Side-chain replacements in an antibody Fv against a phage head closure protein

The surface covered by this antibody Fv was a patch of strands and neighbouring loops on the phage head closure protein from Hyphomicrobiales, where arginines lay among aromatic and aliphatic side chains.

The target, possibly one domain of the protein: MSRLVREGELRARALLETPVDSVDDAGSLVRVWRPVASVWAKIAPRRGAEVFVAGEQESVLTSEVVVRWRSDVASPMRFRVGARALLIRAAFDPDGQRRFLVCICEEFAA

The starting Fv: VH: QVQLQQSGDDLVKPGASVKLSCKASGYTFTKYDMDWIKQRPGQGLEWIGRIYPKIDDIYYNEIFKGKATLTVDISSSTAYIQLSSLSSEDSAVYFCAREHSEHFAMDYWGQGTSVTVSS VL: DIQMTQSPASLSASVGETVTITCRTSGDVFRFLAWYQQKQGKSPQLLVYNADKLADGVPSRFSGSGSVTQYTLKISSLQPEDFGNYYCQHYQYDPYTFGGGTKVEIK

Co-folded model of the target and the binder:
């Protein structure tokens, strides 16, 4: 795997959160986020894409978030990094050595 | 019982190097970051850097790059800081401190090692 | 780097009084903020983490609060053993930085 994480690149604390879904009194789905852990995170630069849905433009940003390896990171968990919420779509161990996880995340542009 | 035992105080000459140790006991050494903190009288606390022993993952405060080198020896559960090219500004107490594995505030501190750089 | 401005630099109070120490940050630290107590000649000890969570074994007369750029440590019913220095510290980004400290003297 030629894309290895370099030491000294993890510069922000992130909260790893898992969704807890319920139904409110009106029968609507309600999602709240339960904290799982605080982790150091490297956030690679955002990569944008524009999607038109029913004539409206919606921007989706894809970011790589690298954290130390752990077994419990999966979609649809998210990272909160400062003001950003980064929804995890995939997580993989880039060199198979259980040192790091590379997380492919999405966020919606403001 | 978590304990961080630091090496004894040192008196050193300008231009020399010193290596300080911090021996951890009472917990799994490889599961927690270890931080190093400098305290000069009247200057408060300065963060030097941290090391994650399991994978030797090291982060420095930029002002200490080239001054401080962090290492660990996993087999002895010991963290080290080496300070190079010592000057009077390096005279301080140096602490090691463990980060809590879930919230990352520094929950256990060593007793400190005083380094005095003399003429 | 986040600058941490701690006030007051010192205070004197009587046993039983309530004191408040303030820490202002130059940028949002998203409640990744800790408070430490350091007695003369000793190492710091953690009091509060994540702005408002008490560390294990810390008496309930200590409390933390705040968000964004302003954080507060409150000591209710000050006791003789609370004399010492208090430091705030953020751990949101590298580098971690500490406040300049507050010396609490008991009369």
């Amino acid at each position: 795997m030629s894309r290895l994480v370099r030491e000294g690149e993890l510069r922000a604390r992130a909260l790893l959160e898992t969704p807890v879904d319920s139904v409110d009194d009106a029968g609507s789905l309600v999602r709240v986020w339960r904290p799982v852990a605080s982790v150091w995170a490297k956030i690679a630069p955002r990569r944008g894409a524009e999607v038109f849905v029913a004539g409206e433009q919606e921007s989706v940003l894809t970011s790589e978030v690298v954290v130390r390896w752990r077994s419990d990171v999966a979609s649809p968990m998210r990272f909160r990094v400062g003001a950003r919420a980064l929804l995890i779509r995939a997580a993989f161990d880039p060199d198979g050595q259980r040192r790091f996880l590379v997380c492919i995340c999405e966020e919606f542009a403001a | 019982q978590v304990q961080l035992q630091q090496s004894g105080d040192d008196l050193v000459k300008p231009g020399a190097s010193v290596k300080l140790s911090c021996k951890a006991s009472g917990y799994t050494f490889t599961k927690y970051d270890m931080d190093w903190i400098k305290q000069r009288p009247g200057q408060g606390l300065e963060w030097i850097g941290r090391i994650y022993p399991k994978i030797d993952d090291i982060y420095y405060n930029e002002i200490f790059k080239g001054k401080a080198t962090l290492t660990v020896d996993i087999s002895s559960s010991t963290a080290y800081i080496q300070l190079s090219s010592l000057s009077s500004e390096d005279s301080a107490v140096y602490f090691c401190a463990r980060e809590h594995s879930e919230h990352f505030a520094m929950d256990y501190w060593g007793q400190g090692t005083s380094v005095t750089v003399s003429s | 780097d986040i600058q941490m401005t701690q006030s007051p630099a010192s205070l004197s109070a009587s046993v039983g009084e309530t004191v408040t120490i303030t820490c202002r940050t130059s940028g949002d630290v998203f409640r990744f903020l800790a408070w430490y107590q350091q007695k003369q000649g000793k190492s710091p000890q953690l009091l509060v983490y994540n702005a408002d969570k008490l560390a294990d074994g810390v008496p309930s007369r200590f409390s933390g609060s705040g968000s964004v750029t302003q954080y507060t440590l409150k000591i209710s019913s000050l006791q003789p053993e609370d004399f010492g220095n208090y430091y705030c510290q953020h751990y949101q980004y590298d580098p971690y930085t500490f406040g300049g400290g507050t010396k609490v003297e008991i009369k």

All structures here were modelled, so read every binding effect as a prediction, not a measurement. Numbering is sequential along each chain; binder residues carry VH or VL, and unprefixed residues are the target's.

At the start, VH D33 and VH D57 formed salt bridges with R68, VH E99 paired with R13, and VL CDR3 made backbone hydrogen bonds with R11 and R13.

1. Variant VH D33Q + VH I58V, modelled against the target, showed a large loss in affinity. VH D33, in CDR1, had paired with R68, while VH I58, in CDR2, only grazed G8. Afterwards the Fv could not be placed reliably. Losing the charge was the likelier cause, though the two replacements were not separated.

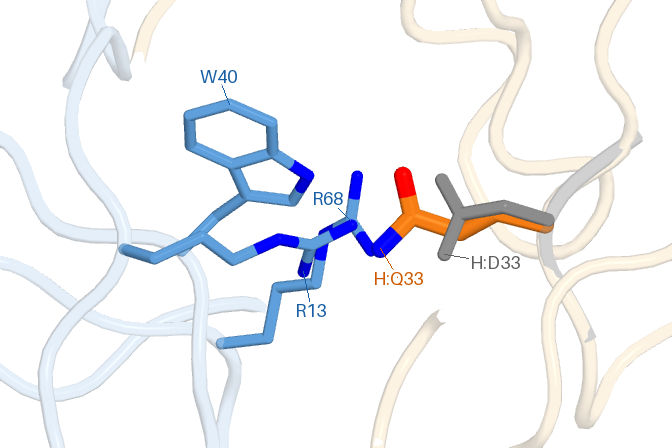
VH D33Q laid onto the earlier pose near R13, W40 and R68, with the old side chain gray, the new one orange and target residues blue. Each close-up shows one of several predicted models, with close polar atoms joined by dashes; only those that persist from model to model count as bonds in the text.

2. Under VH Y52V + VL F32Y, interaction with the target was predicted to be strongly disfavoured. VH Y52, in CDR2, had rested against R68, and VL F32, in CDR1, against R13 and L15. No dependable binding mode remained. Valine lacks a flat ring to lay against arginine, but either replacement could have been responsible.

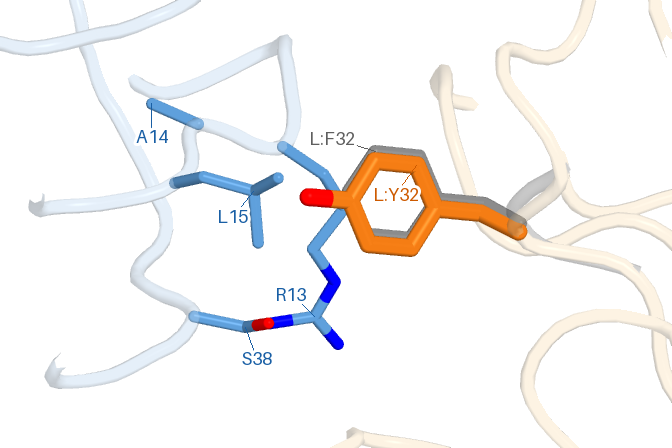
VL F32Y laid onto the earlier pose, with R13, A14, L15 and S38.

3. So, VH M106L versus the starting design: the variant bound tighter in the prediction and became the working design. Neither side chain at this CDR3 position kept a steady contact with the target. Elsewhere, VH D57 gained packing against F100 and VL Y93 against L10, while VH Y59 left G8 and L10. The branched leucine may have acted indirectly, by adjusting packing inside the Fv.

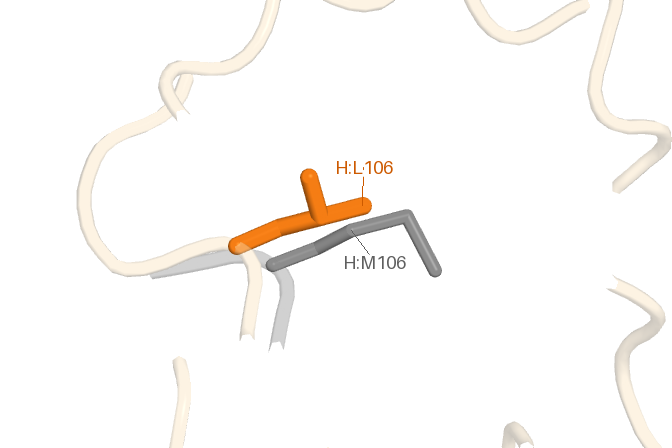
VH M106L, with no target residue near enough to draw.

4. VH Y52D seemed to diminish predicted affinity sharply. The CDR2 ring that had lain against R68 was gone, and the complex had no trustworthy arrangement. An acid beside an arginine may sound attractive, but a short carboxylate apparently could not stand in for a broad aromatic face.

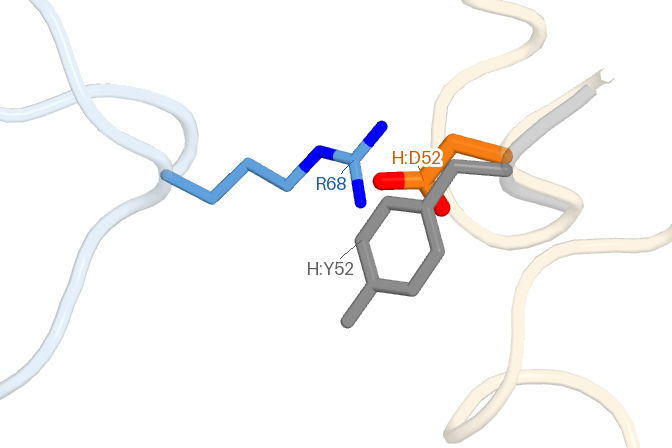
VH Y52D laid onto the earlier pose, beside R68.

5. VL Y93K against the working design, in computed binding: a large advantage to the working design. This CDR3 tyrosine had covered L10 and A12; with lysine, the Fv's position became uncertain. A flexible, positive side chain probably suited neither that nonpolar spot nor the arginines flanking it.

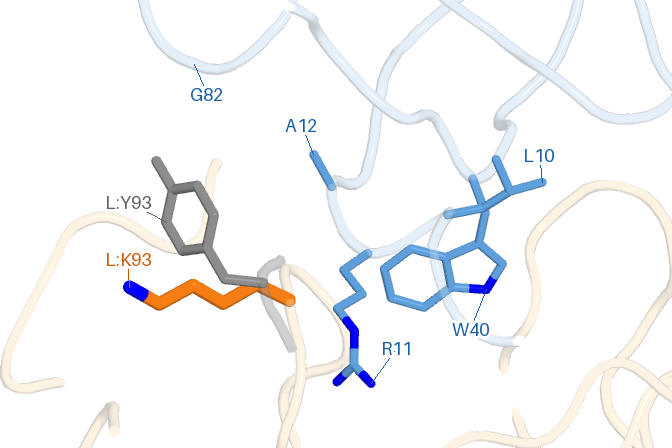
VL Y93K among L10, R11, A12, W40 and G82.

6. Variant VL Q92E, modelled against the target, gave a steep drop in affinity. The CDR3 glutamine had shared a backbone hydrogen bond with R13, and the glutamate variant found no convincing placement. Because that bond needed no particular side chain, the contacts did not explain the loss.

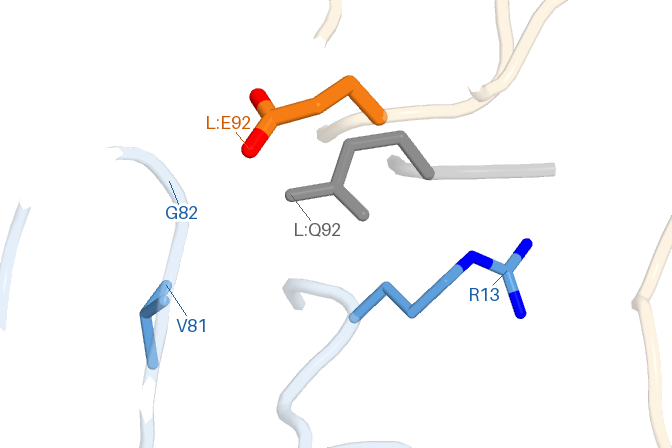
VL Q92E near R13, V81 and G82.

7. With VH D33E, the interaction was expected to be heavily disfavoured. The CDR1 aspartate had formed a salt bridge with R68, whereas glutamate left the docking unresolved. The charge was unchanged, which suggested that length mattered: glutamate, like the earlier glutamine, is one carbon longer.

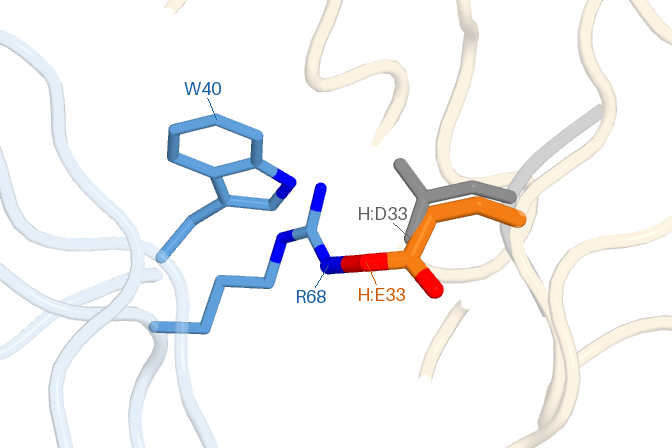
VH D33E beside W40 and R68.

8. So, VL Y93H versus the working design: the variant was predicted to bind far more weakly. Histidine gave up the packing on L10 and A12 and merely brushed R11 and W40. VH D57 also left F100, and VL D94 left W40, although VH CDR2 gained hydrogen bonds to the target's backbone. As with lysine, the nonpolar spot appeared to need tyrosine's larger ring.

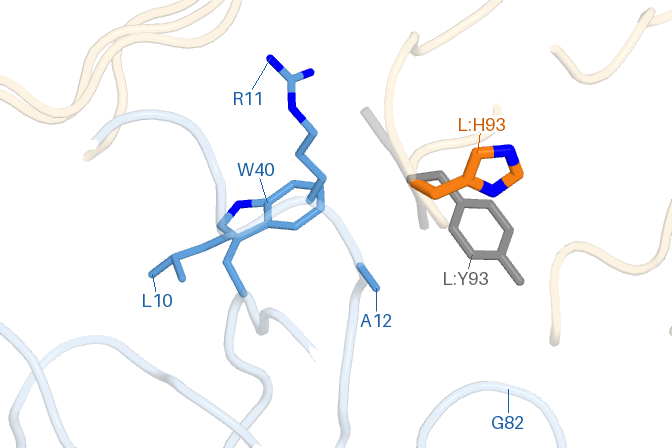
VL Y93H with L10, R11, A12, W40 and G82.

9. VL Q92Y seemed to leave computed affinity about intact, and it was not carried forward. Tyrosine kept the backbone bond to R13, packed against G82 and hydrogen-bonded to that residue's backbone. VH CDR3 gained contacts too, but R13 lost its salt bridge with VH E99 and its hydrogen bond with VL Y96. Gains and losses plausibly cancelled.

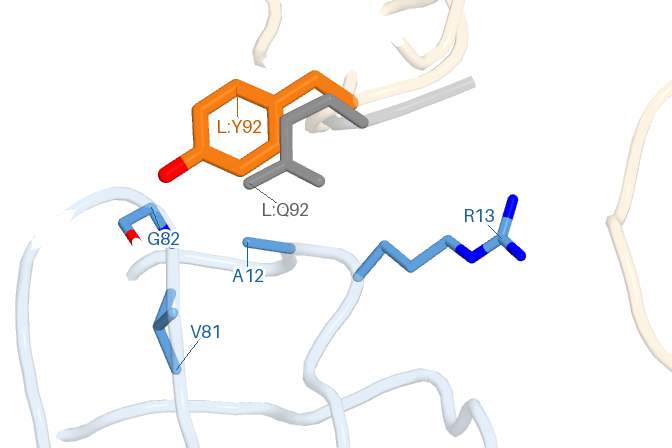
VL Q92Y near A12, R13, V81 and G82.

10. VH F104G + VL F32Y against the working design, in predicted binding: advantage to the variant, so both replacements were kept. VH F104, in CDR3, had pressed against R13, S38 and V39; glycine only skimmed the first two. VL Y32 stayed on R13 and exchanged L15 for S38. The pose shifted, VL D94 gained a salt bridge with R11, and VL Y96 lost its hydrogen bond to R13. Removing bulk may have let the Fv settle differently, but neither replacement could be credited alone.

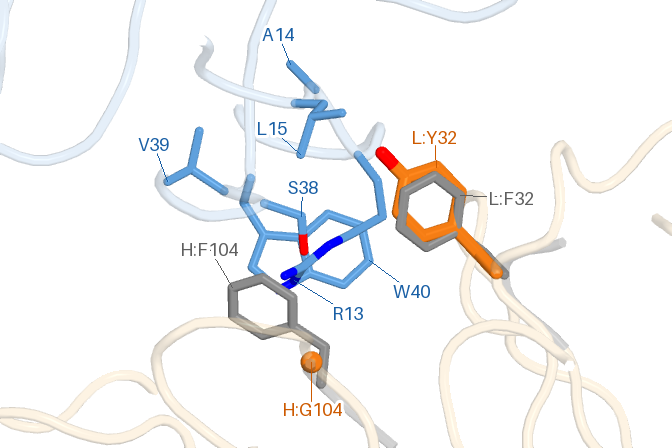
VH F104G + VL F32Y, with R13, L15, S38, V39 and W40.

11. Variant VL Y96T, modelled against the target, showed a gain in affinity and became the working design. The CDR3 tyrosine had leaned on W40, while threonine made no lasting target contact. Meanwhile VH R50 no longer sat close to R68. The smaller side chain may have allowed an adjustment that eased repulsion between those positive charges.

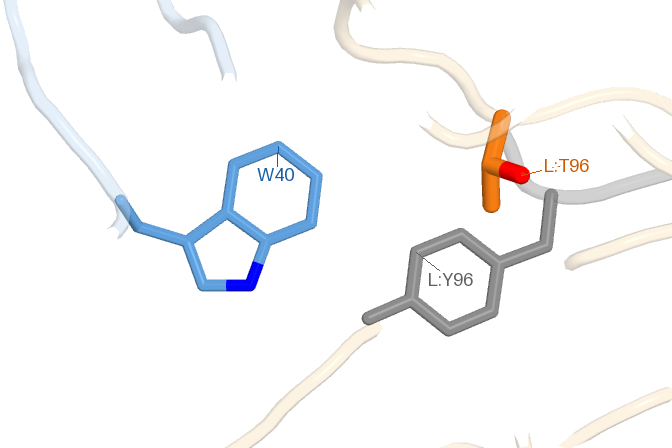
VL Y96T beside W40.

12. Under VL Q92E, now in the updated working design, the interaction was predicted to be strongly disfavoured. The pose moved, and the backbone bond to R13 gave way to one with R68. VL Y32 came off R13, VH Y59 off R11 and VH D57 off F100. Since glutamine and tyrosine were both tolerated, negative charge here may have favoured a poorer alignment on the arginine-rich surface.

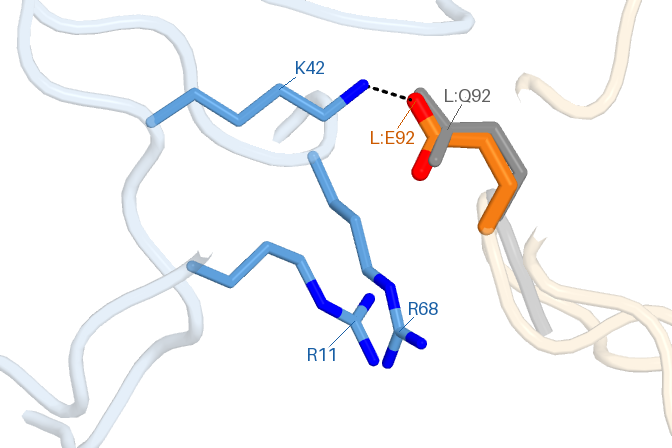
VL Q92E with the old binder laid onto the new pose, near R11, K42 and R68.

13. So, VL D52N versus the working design: they were computed to bind about equally, and aspartate stayed. Neither residue at this CDR2 position engaged the target steadily, which probably explained why removing the charge mattered so little.

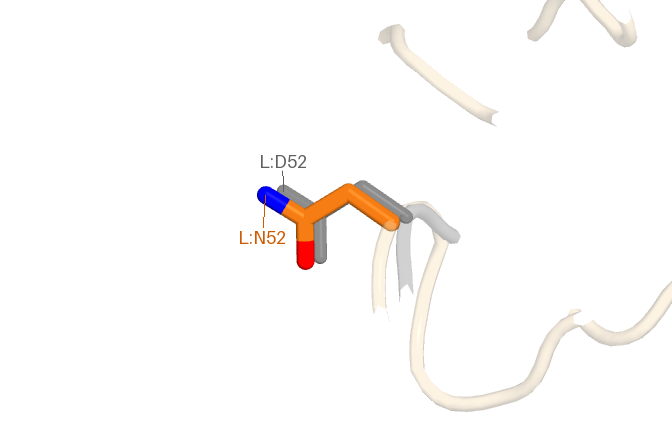
VL D52N, with no target residue within drawing range.

14. VH I55R seemed to diminish modelled affinity. The CDR2 isoleucine had packed against both R99 and F100; arginine retained only R99. Losing the hydrophobic contact, and bringing positive charge beside a target arginine, could each have contributed.

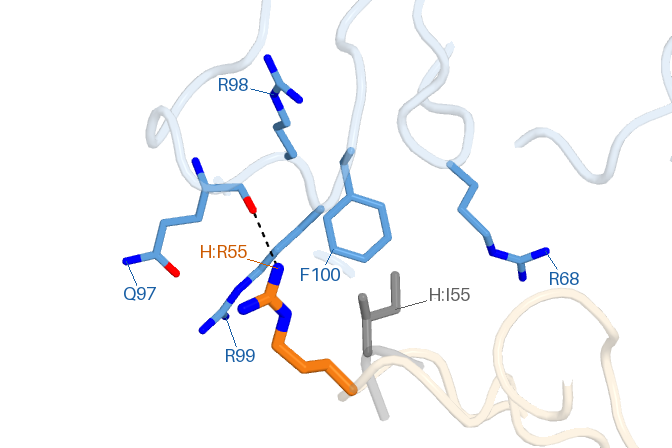
VH I55R among R68, Q97, R98, R99 and F100.

15. VL Y91L against the working design, in expected binding: roughly a tie, so tyrosine remained. Both side chains at this CDR3 position made only glancing contact with R13 and W40. VH CDR3 gained hydrogen bonds to R13 and S38, and VH I55 reached R68, while VL F30 lost A83. These changes apparently brought no net benefit.

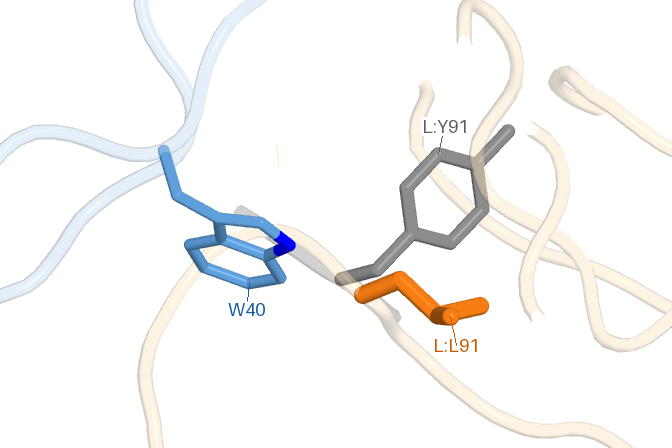
VL Y91L beside W40.

The best design overall carried VH F104G + VH M106L + VL F32Y + VL Y96T. It was predicted to bind far better than the start, with a confidently modelled interface.

Its sequence: VH: QVQLQQSGDDLVKPGASVKLSCKASGYTFTKYDMDWIKQRPGQGLEWIGRIYPKIDDIYYNEIFKGKATLTVDISSSTAYIQLSSLSSEDSAVYFCAREHSEHGALDYWGQGTSVTVSS VL: DIQMTQSPASLSASVGETVTITCRTSGDVFRYLAWYQQKQGKSPQLLVYNADKLADGVPSRFSGSGSVTQYTLKISSLQPEDFGNYYCQHYQYDPTTFGGGTKVEIK

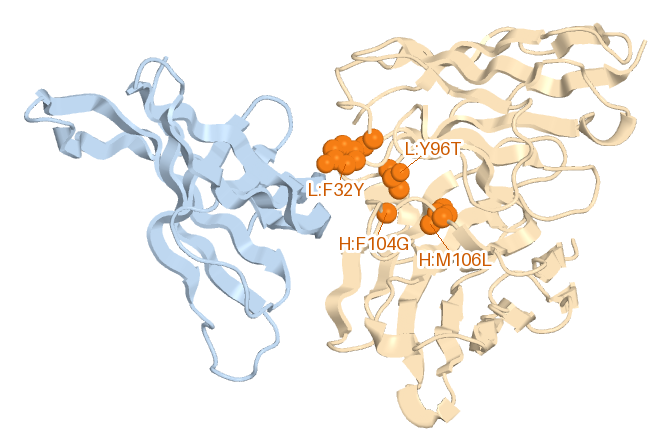
The whole final complex, with the target pale blue, the binder pale orange and side chains that differ from the start as orange spheres.

What, then, did this target want? Around R68, the predictions favoured a short acid at VH 33 and an aromatic ring at VH 52, with hydrophobic VH I55 against R99 and F100. VH D57, never varied, bridged R11 and R68. Along the target strand, they favoured an uncharged residue at VL 92, bonded through its backbone to R13, and tyrosine at VL 93 over L10 and A12. VL D94 held the backbone of R11, while the rings of VL F30 and VL Y32 covered the G82 loop and R13.

They also favoured leucine at VH 106, the smaller threonine at VL 96, and glycine at VH 104 together with VL Y32, so more direct contact was not always better. They argued against lengthening VH D33, giving up the tyrosine at VH 52 or VL 93, placing arginine at VH 55, or putting an acid at VL 92, even on so positive a surface.